The starting design is a 125-residue nanobody (VHH) that sits across a strand and a neighbouring helical surface of its target, a putative tail protein from unclassified Caudoviricetes. Structures and outcomes alike are computed rather than measured: each complex is predicted, then scored where the two chains meet.

Target sequence, possibly one domain of the protein: MKSKTITLPQPMMIDGKEQAEITINEPNIAAMQGLEMSGIIRGDITQLMILIPKITEISSADLNKISFANMAALSLGVTGFLG

Starting nanobody: QVQLVESGGGSVQAGGSLRLSCAASGQTSSIGLMGWFRQAPGKEREGVAALLTRTGITYYADSVKGRFTVSLDNAKNTVYLQMNSLKPEDTALYYCAAQVIERPGKTQQRIPLYWGQGTQVTVSA

Folding the sequences together gives this model.
Amino acid sequence: MKSKTITLPQPMMIDGKEQAEITINEPNIAAMQGLEMSGIIRGDITQLMILIPKITEISSADLNKISFANMAALSLGVTGFLG
Amino acid sequence: QVQLVESGGGSVQAGGSLRLSCAASGQTSSIGLMGWFRQAPGKEREGVAALLTRTGITYYADSVKGRFTVSLDNAKNTVYLQMNSLKPEDTALYYCAAQVIERPGKTQQRIPLYWGQGTQVTVSA
Repeated sequence: MKSKTITLPQPMMIDGKEQAEITINEPNIAAMQGLEMSGIIRGDITQLMILIPKITEISSADLNKISFANMAALSLGVTGFLG
Repeated sequence: QVQLVESGGGSVQAGGSLRLSCAASGQTSSIGLMGWFRQAPGKEREGVAALLTRTGITYYADSVKGRFTVSLDNAKNTVYLQMNSLKPEDTALYYCAAQVIERPGKTQQRIPLYWGQGTQVTVSA
């Protein structure tokens, strides 16, 4: 299984600890269930909010607090697996 | 290896406009994200705007929406930040940042984030 570790532009809280590095796992078919590859590639926020907790250490609760800059970095990291 | 050089900063009166440029050089074909950040004295660095280079999707901080526009000239590998209706609160050192897309055969990778040296923007009342 492929993964990548990205450096976030801004540190964020993950399970009560501040960190700036996030590991993103390559999505499998189960993680993509109910999602569209084209939507993820376009950066659809609703779909990214569903996918990211399934393939990273970021919980849905922590993801709800994310800065736009960090979301952009996560979006880039995720779509790099799909292209 | 990517190098980023910001330009276009300066002093302007409130209500004025400035356009910042960030020219990328080096292995620029691998850049997937370019963004602008700023840091005022005594404050944390904050994101201002970002652009996904392949799709053109843009993101903005709430404090700059409607006033700032980020854009990309692919031929020049240059991202711009058009800043209109400037306020004294926009005074900061503005940094460009870039993140690459890598598609290697490796199972695990670390993806670096590159920063420029910054350009000063000063908005007087």

Numbering runs sequentially along each chain, not by an antibody scheme. The binder's CDR3 loop lies alongside the target strand from Ser3 to Thr7, joined to it by backbone hydrogen bonds from binder Thr107, Gln109 and Ile111. Binder Leu33, Phe37, Tyr59 and Ala61 cover the target's helical patch of Phe68, Ala69, Ala72 and Ala73. Each trial changes the best binder so far, called the reference, and is compared with it.

Trial 1 changes glycine 32 to aspartate in CDR1, where the glycine just grazes target Leu76. The variant is far inferior by the score and has no reliably predicted pose. There may be little room for a side chain here, and a charge would be a poor neighbour for leucine.

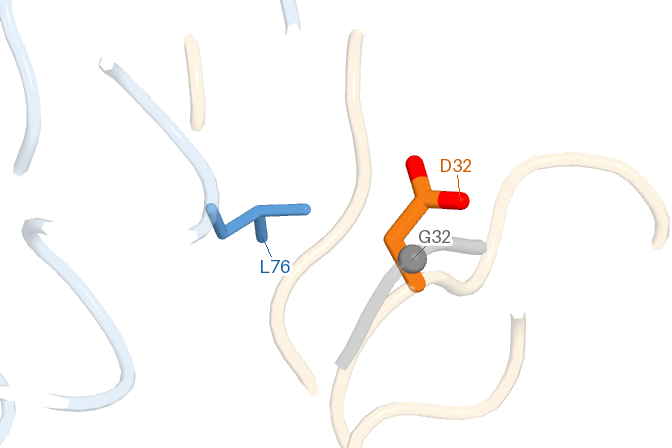
Glycine 32 to aspartate beside target Leu76, with the old residue in gray, the new in orange and the target in blue. Dashes in these pictures mark polar contacts in a single prediction; the description keeps to bonds found in a majority of the models.

Trial 2 combines leucine 52 to isoleucine, glutamine 99 to arginine and glutamine 109 to arginine. Leu52 in CDR2 brushes target Ala72, Ser75 and Leu76. In CDR3, Gln99 hydrogen-bonds to the backbone of target Thr7 and rests against Leu76, while Gln109 pairs with the target backbone at Ser3 and Thr5. By the score this is far inferior, and the binder's placement becomes uncertain. A long, charged arginine at 99 may fit badly between strand and helix, though no change is isolated.

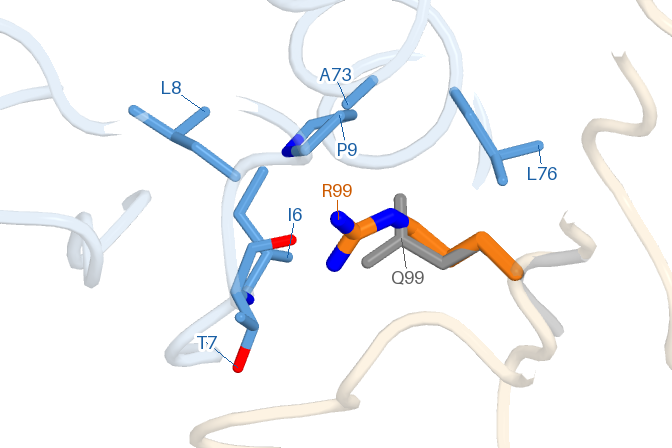
Glutamine 99 to arginine, laid onto the earlier pose, near target Thr7, Pro9, Ala73 and Leu76.

Trial 3 changes glutamine 108 to histidine, at a CDR3 position in faint contact with target Ser3. The result is superior by the score and becomes the reference. His108 hydrogen-bonds to Ser3 and lies against it, suggesting that a compact polar ring suits this hydroxyl-bearing stretch of strand.

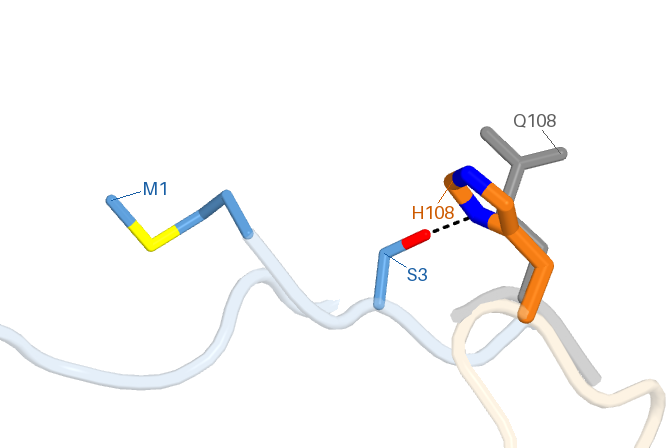
Glutamine 108 to histidine, with target Met1 and Ser3.

Trial 4 changes leucine 33 to valine, tyrosine 59 to leucine and glutamine 99 to aspartate. Leu33 covers target Ala72 and Ala73, Tyr59 in CDR2 covers target Phe68 and Ala72, and Gln99 bridges target Thr7 and Leu76. The combination proves far inferior by the score, with no dependable pose. All three side chains get shorter and may no longer reach their partners, but their effects cannot be separated.

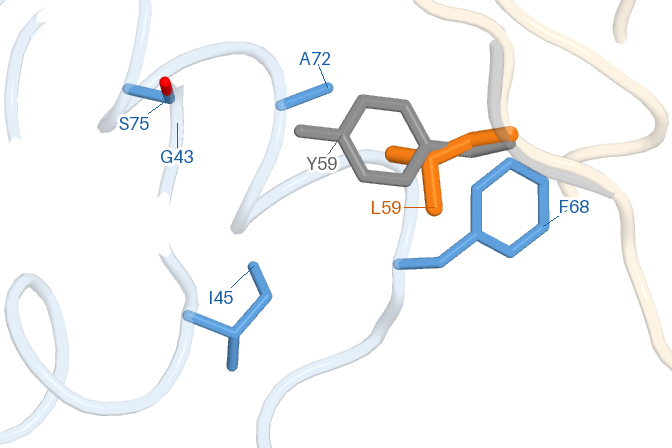
Tyrosine 59 to leucine, laid onto the earlier pose, near target Ile45, Phe68 and Ala72.

Trial 5 changes tyrosine 59 to phenylalanine, removing the hydroxyl from the ring that meets target Phe68 and Ala72. The score is about level, so the reference stays. Phenylalanine keeps both contacts, which implies that the hydroxyl adds little.

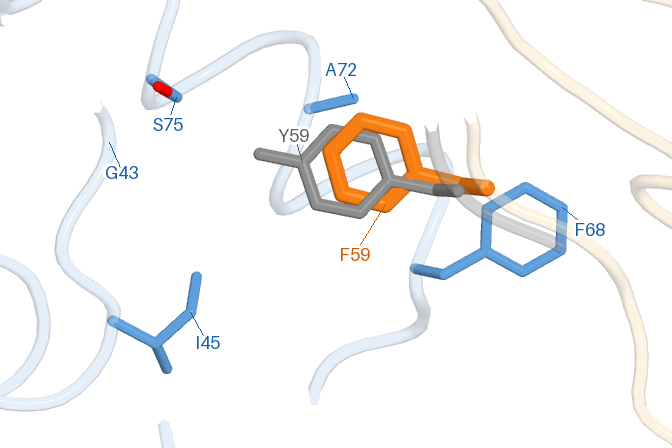
Tyrosine 59 to phenylalanine, facing target Ile45, Phe68 and Ala72.

Trial 6 changes lysine 106 to tyrosine in CDR3, where the lysine only skims target Lys2. The variant is comparable by the score and is not kept. Tyrosine's contact is just as slight, so this position probably contributes little to the interface.

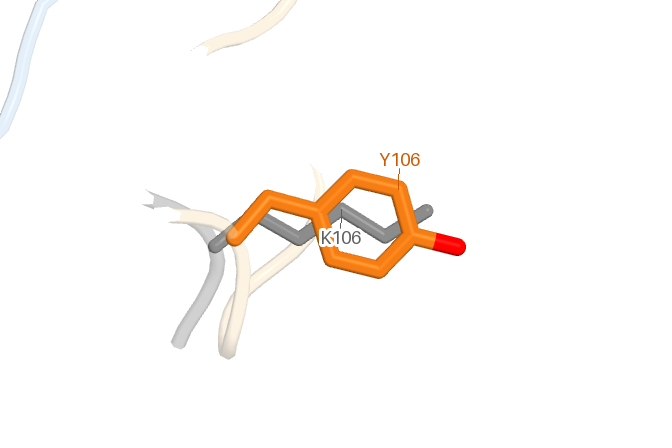
Lysine 106 to tyrosine, with no target residue close enough to draw.

Trial 7 changes histidine 108 to phenylalanine, replacing the ring that touches and hydrogen-bonds to target Ser3. This is inferior by the score. Phe108 makes only glancing contact with target Ser3 and Lys4. A ring alone seems insufficient without histidine's hydrogen-bonding nitrogens.

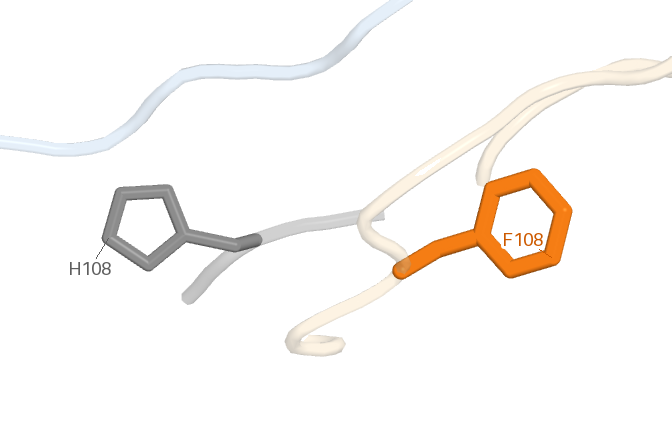
Histidine 108 to phenylalanine, with the old binder laid onto the new pose and no target residue near enough to draw.

Trial 8 changes tyrosine 59 to methionine, again opposite target Phe68 and Ala72. The score hardly moves, and tyrosine stays. Methionine reaches the same partners, so a flexible hydrophobic chain can apparently stand in for the ring.

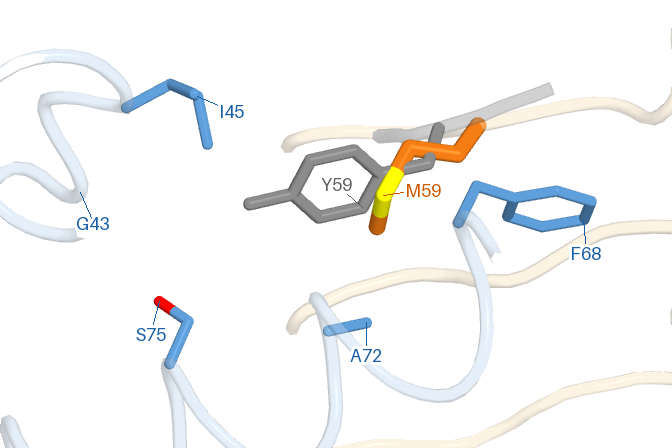
Tyrosine 59 to methionine, with target Ile45, Phe68 and Ala72.

Trial 9 changes glycine 32 to tyrosine, leucine 33 to arginine and leucine 113 to phenylalanine. Gly32 lies near target Leu76, Leu33 rests on target Ala72 and Ala73, and Leu113 in CDR3 rests on target Thr7 and Pro9. The variant comes out far inferior by the score and cannot be placed with confidence. Added bulk, or a charge against the alanines, could be responsible, though no single change can be blamed.

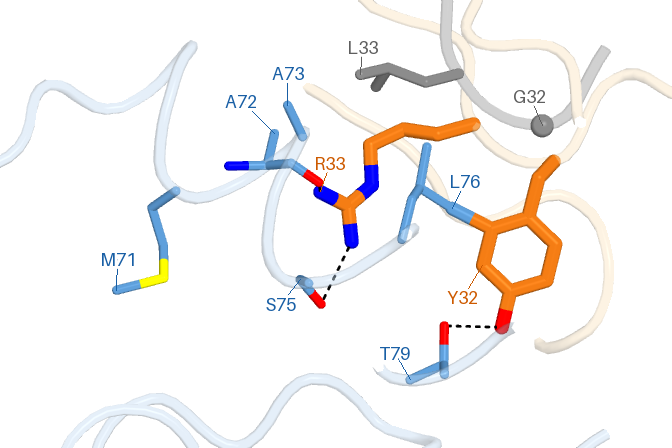
Leucine 33 to arginine and glycine 32 to tyrosine, near target Ala72, Ala73 and Leu76.

Trial 10 changes only leucine 113 to glutamine, at the contact with target Thr7 and Pro9. By the score it is far inferior, and no trustworthy pose emerges. Glutamine is similar in size but polar, so this spot probably needs leucine's nonpolar surface and shape against the proline ring.

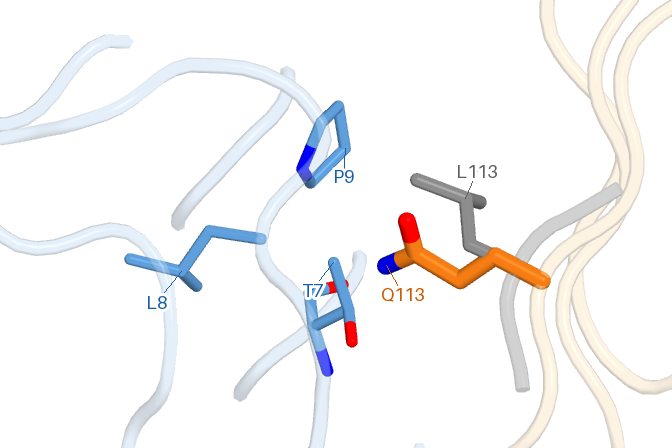
Leucine 113 to glutamine, laid onto the earlier pose, beside target Thr7, Leu8 and Pro9.

Trial 11 changes tyrosine 59 to phenylalanine, glycine 105 to serine and glutamine 109 to threonine. Tyr59 meets target Phe68 and Ala72, Gly105 in CDR3 grazes target Lys2, and Gln109 pairs with the target backbone at Ser3 and Thr5. The set is superior by the score, and all three changes enter the reference. Phe59 keeps the same partners, Ser105 has no lasting contact, and Thr109 retains the backbone bonds while settling against target Lys4. Binder Ile57 loosens from target Arg42, and binder Glu102 loses its packing and salt bridge with Lys4. Threonine's branched side chain favors strand geometry, a plausible contribution that this trial does not isolate.

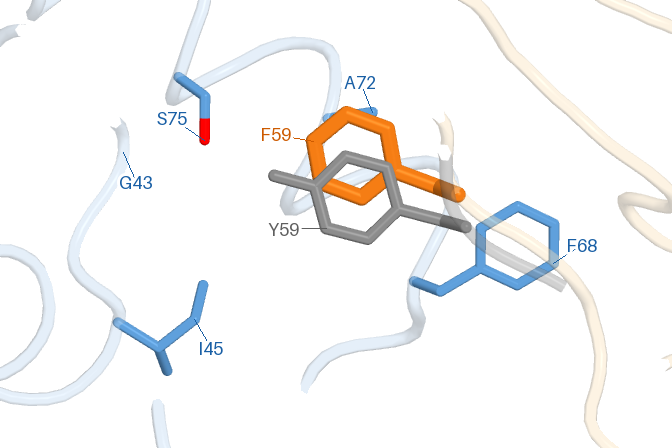
Tyrosine 59 to phenylalanine, near target Phe68, Ala72 and Ser75.

Trial 12 changes isoleucine 57 to tryptophan in CDR2, where the isoleucine now only brushes target Arg42. The outcome is inferior by the score. Trp57 lies against target Gly43 and Ile45, and gains elsewhere include a salt bridge from binder Arg110 to target Glu21. However, binder His108 loses its bond to the target Ser3 backbone, and binder Leu52 and Thr109 lose packing. Accommodating the large ring may disturb the wider fit.

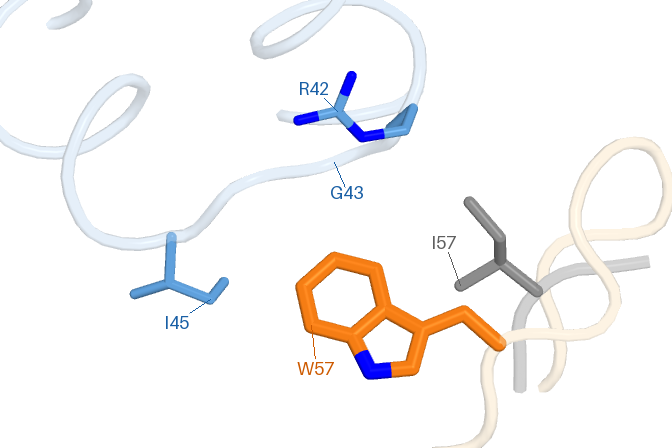
Isoleucine 57 to tryptophan, with target Arg42, Gly43 and Ile45.

Trial 13 changes phenylalanine 59 to tyrosine, histidine 108 to glycine and arginine 110 to lysine. Phe59 covers target Phe68 and Ala72, His108 by now hydrogen-bonds to target Ser3 and Thr5 and leans on Lys4 and Thr5, and Arg110 skims target Thr5. Together they are inferior by the score. Contacts at 59 and 110 are unchanged, but Gly108 scarcely reaches Ser3, and binder Thr107 loses its backbone bond there. Removing the histidine is the likeliest cause, in keeping with trial 7, although the changes are not separated here.

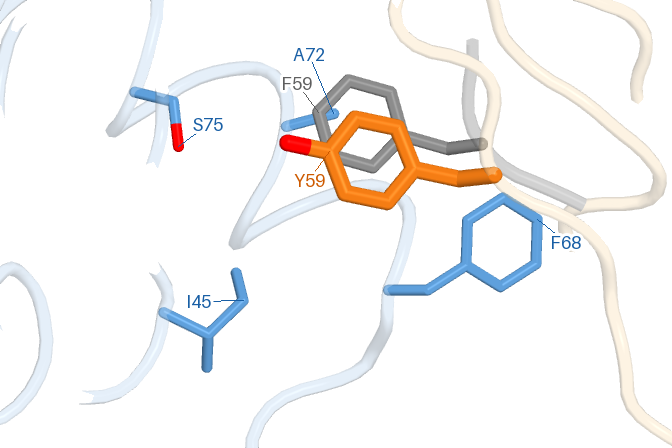
Phenylalanine 59 to tyrosine, with target Ile45, Phe68, Ala72 and Ser75.

Trial 14 changes isoleucine 57 to valine, trimming the side chain that lightly meets target Arg42. The two designs are roughly equal by the score, and isoleucine remains. Valine makes the same faint contact, so the extra carbon seems to matter little.

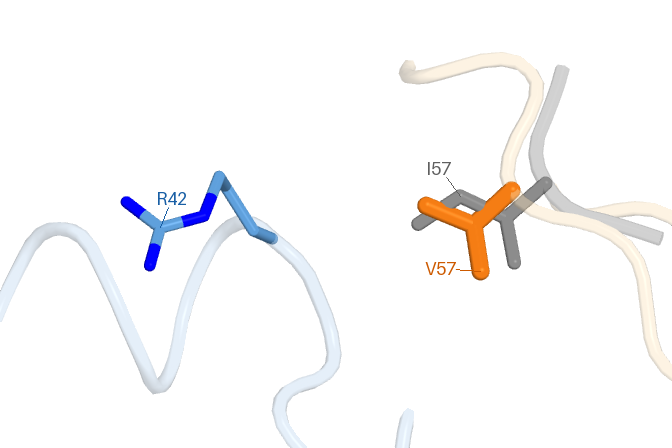
Isoleucine 57 to valine, beside target Arg42.

Trial 15 changes threonine 109 to glutamine, the starting residue. Thr109 pairs with the backbone of target Ser3 and Thr5 and rests on Lys4. The reversal is inferior by the score, showing that threonine itself helps in this reference. Gln109 keeps the backbone bonds but not the Lys4 packing, and binder His108 loses its bond to the Ser3 backbone. New contacts from binder Ile101, Glu102 and Pro104 evidently do not compensate. Threonine may hold the paired segment in a more suitable shape.

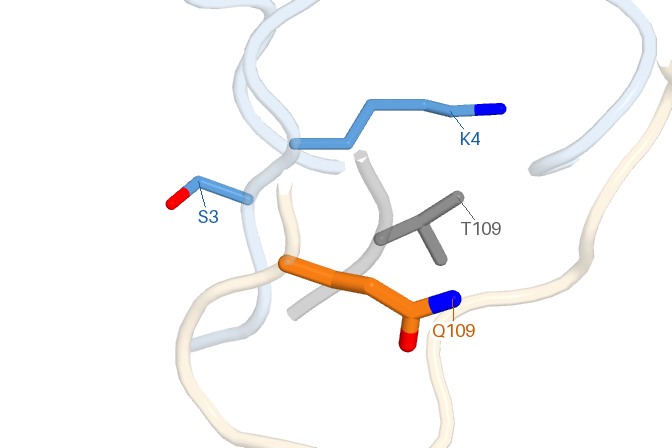
Threonine 109 to glutamine, with target Ser3 and Lys4.

Trial 16 changes arginine 110 to leucine, at a CDR3 position in slight contact with target Thr5. The score marks it as inferior. Leu110 now sits against Thr5, and binder Pro104 and Ile111 gain packing, but His108's bond to the target Ser3 backbone and Thr109's contact with target Lys4 disappear. As in trial 12, extra hydrophobic contact seems to cost a better fit along the strand.

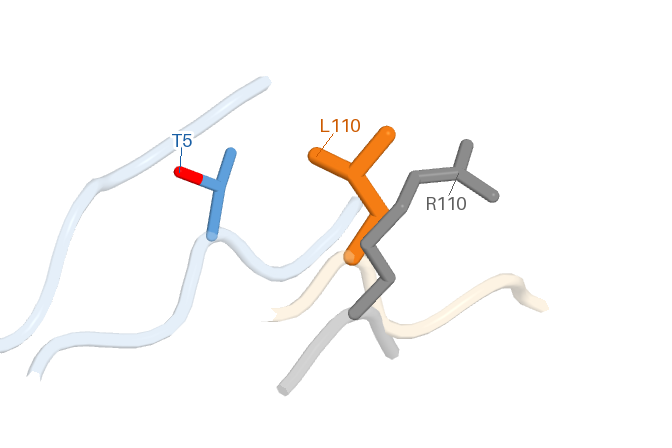
Arginine 110 to leucine, beside target Thr5.

Trial 17 changes glycine 32 to asparagine, glutamine 99 to methionine and isoleucine 111 to threonine. Gly32 grazes target Leu76, Gln99 bonds to the target Thr7 backbone, and Ile111 pairs with target Thr5 and Thr7 while resting on Ile6. This variant is inferior by the score, and its pose shifts. Asn32 brushes target Ala72 and Leu76, and Met99 nestles among target Pro9, Ala69, Ala72 and Ala73. Thr111 bonds to target Thr7 and meets Ala73, but leaves Thr5 and Ile6. Other packing appears, yet binder Phe37 loses target Pro9 and Ala69, and binder Arg45 loses target Gln10. The changes may jointly draw the binder toward the helix at the expense of these contacts.

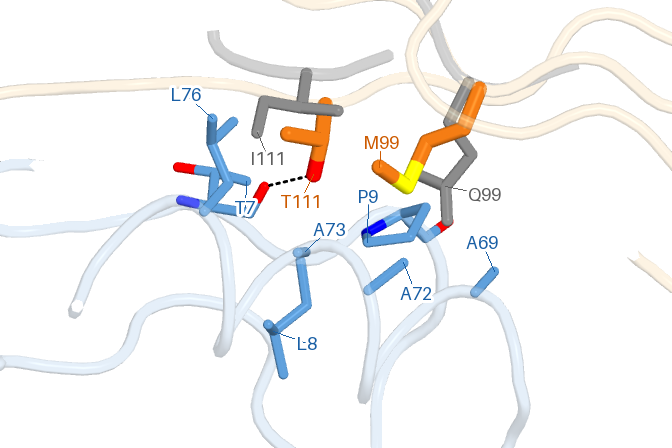
Isoleucine 111 to threonine and glutamine 99 to methionine, with the old binder laid onto the new pose, near target Thr7, Pro9, Ala69 and Ala73.

Trial 18 changes arginine 110 to proline, where the arginine has only its light contact with target Thr5. The design is far inferior by the score, with no convincing pose. Proline lacks an amide hydrogen and restricts the backbone, so it probably distorts the strand pairing on either side.

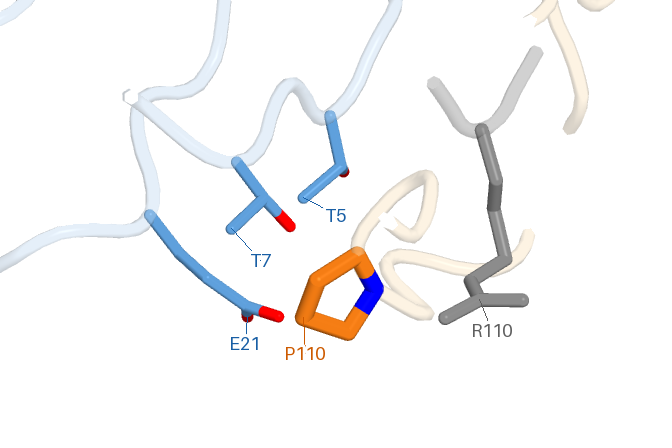
Arginine 110 to proline, laid onto the earlier pose, with target Thr5, Thr7 and Glu21.

Trial 19 changes proline 104 to leucine, at a CDR3 position with no consistent target contact. Superior by the score, the variant becomes the reference. Leu104 has no consistent contact either, so contacts do not explain the gain.

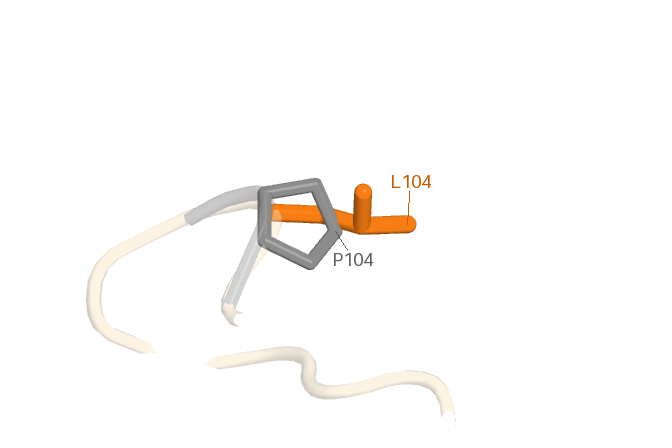
Proline 104 to leucine, with no target residue close enough to draw.

The design from trial 19 is the best overall, far superior to the start by the score and with a confidently predicted interface. It carries tyrosine 59 to phenylalanine, proline 104 to leucine, glycine 105 to serine, glutamine 108 to histidine and glutamine 109 to threonine.

Final sequence: QVQLVESGGGSVQAGGSLRLSCAASGQTSSIGLMGWFRQAPGKEREGVAALLTRTGITFYADSVKGRFTVSLDNAKNTVYLQMNSLKPEDTALYYCAAQVIERLSKTHTRIPLYWGQGTQVTVSA

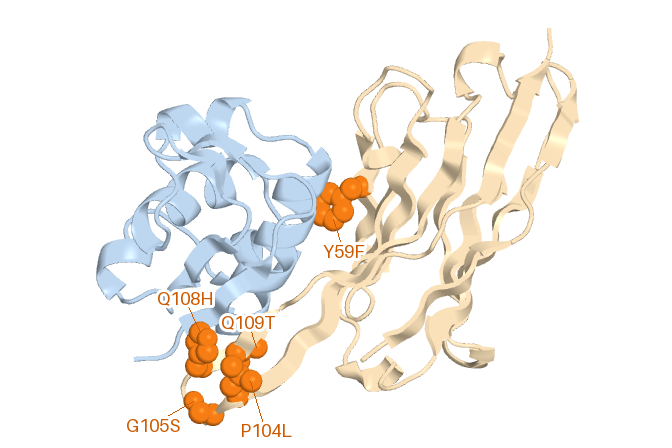
The final complex, with the target in pale blue, the binder in pale orange and the side chains that differ from the start as orange spheres.

Against this target, the predictions favor a CDR3 whose residues 107 to 111 pair with the target strand from Ser3 to Thr7. The preferred binder side chains there are a hydrogen-bonding histidine at 108 and a strand-forming threonine at 109. Arginine fares better than leucine at 110, and leucine better than proline at 104. Binder Gln99 and Ile111 also hold the strand, though they are only tested alongside other changes.

Beside the strand, the predictions favor nonpolar cover: binder Leu113 on target Thr7 and Pro9, and phenylalanine, tyrosine or methionine at binder position 59 on target Phe68 and Ala72. Binder Leu33, Phe37, Leu52, Ala61 and Trp115 complete that surface in the final model. The predictions argue against aspartate at 32, tryptophan at 57, phenylalanine at 108, proline at 110 and glutamine at 113, and against new contacts that come at the cost of the fit along the strand.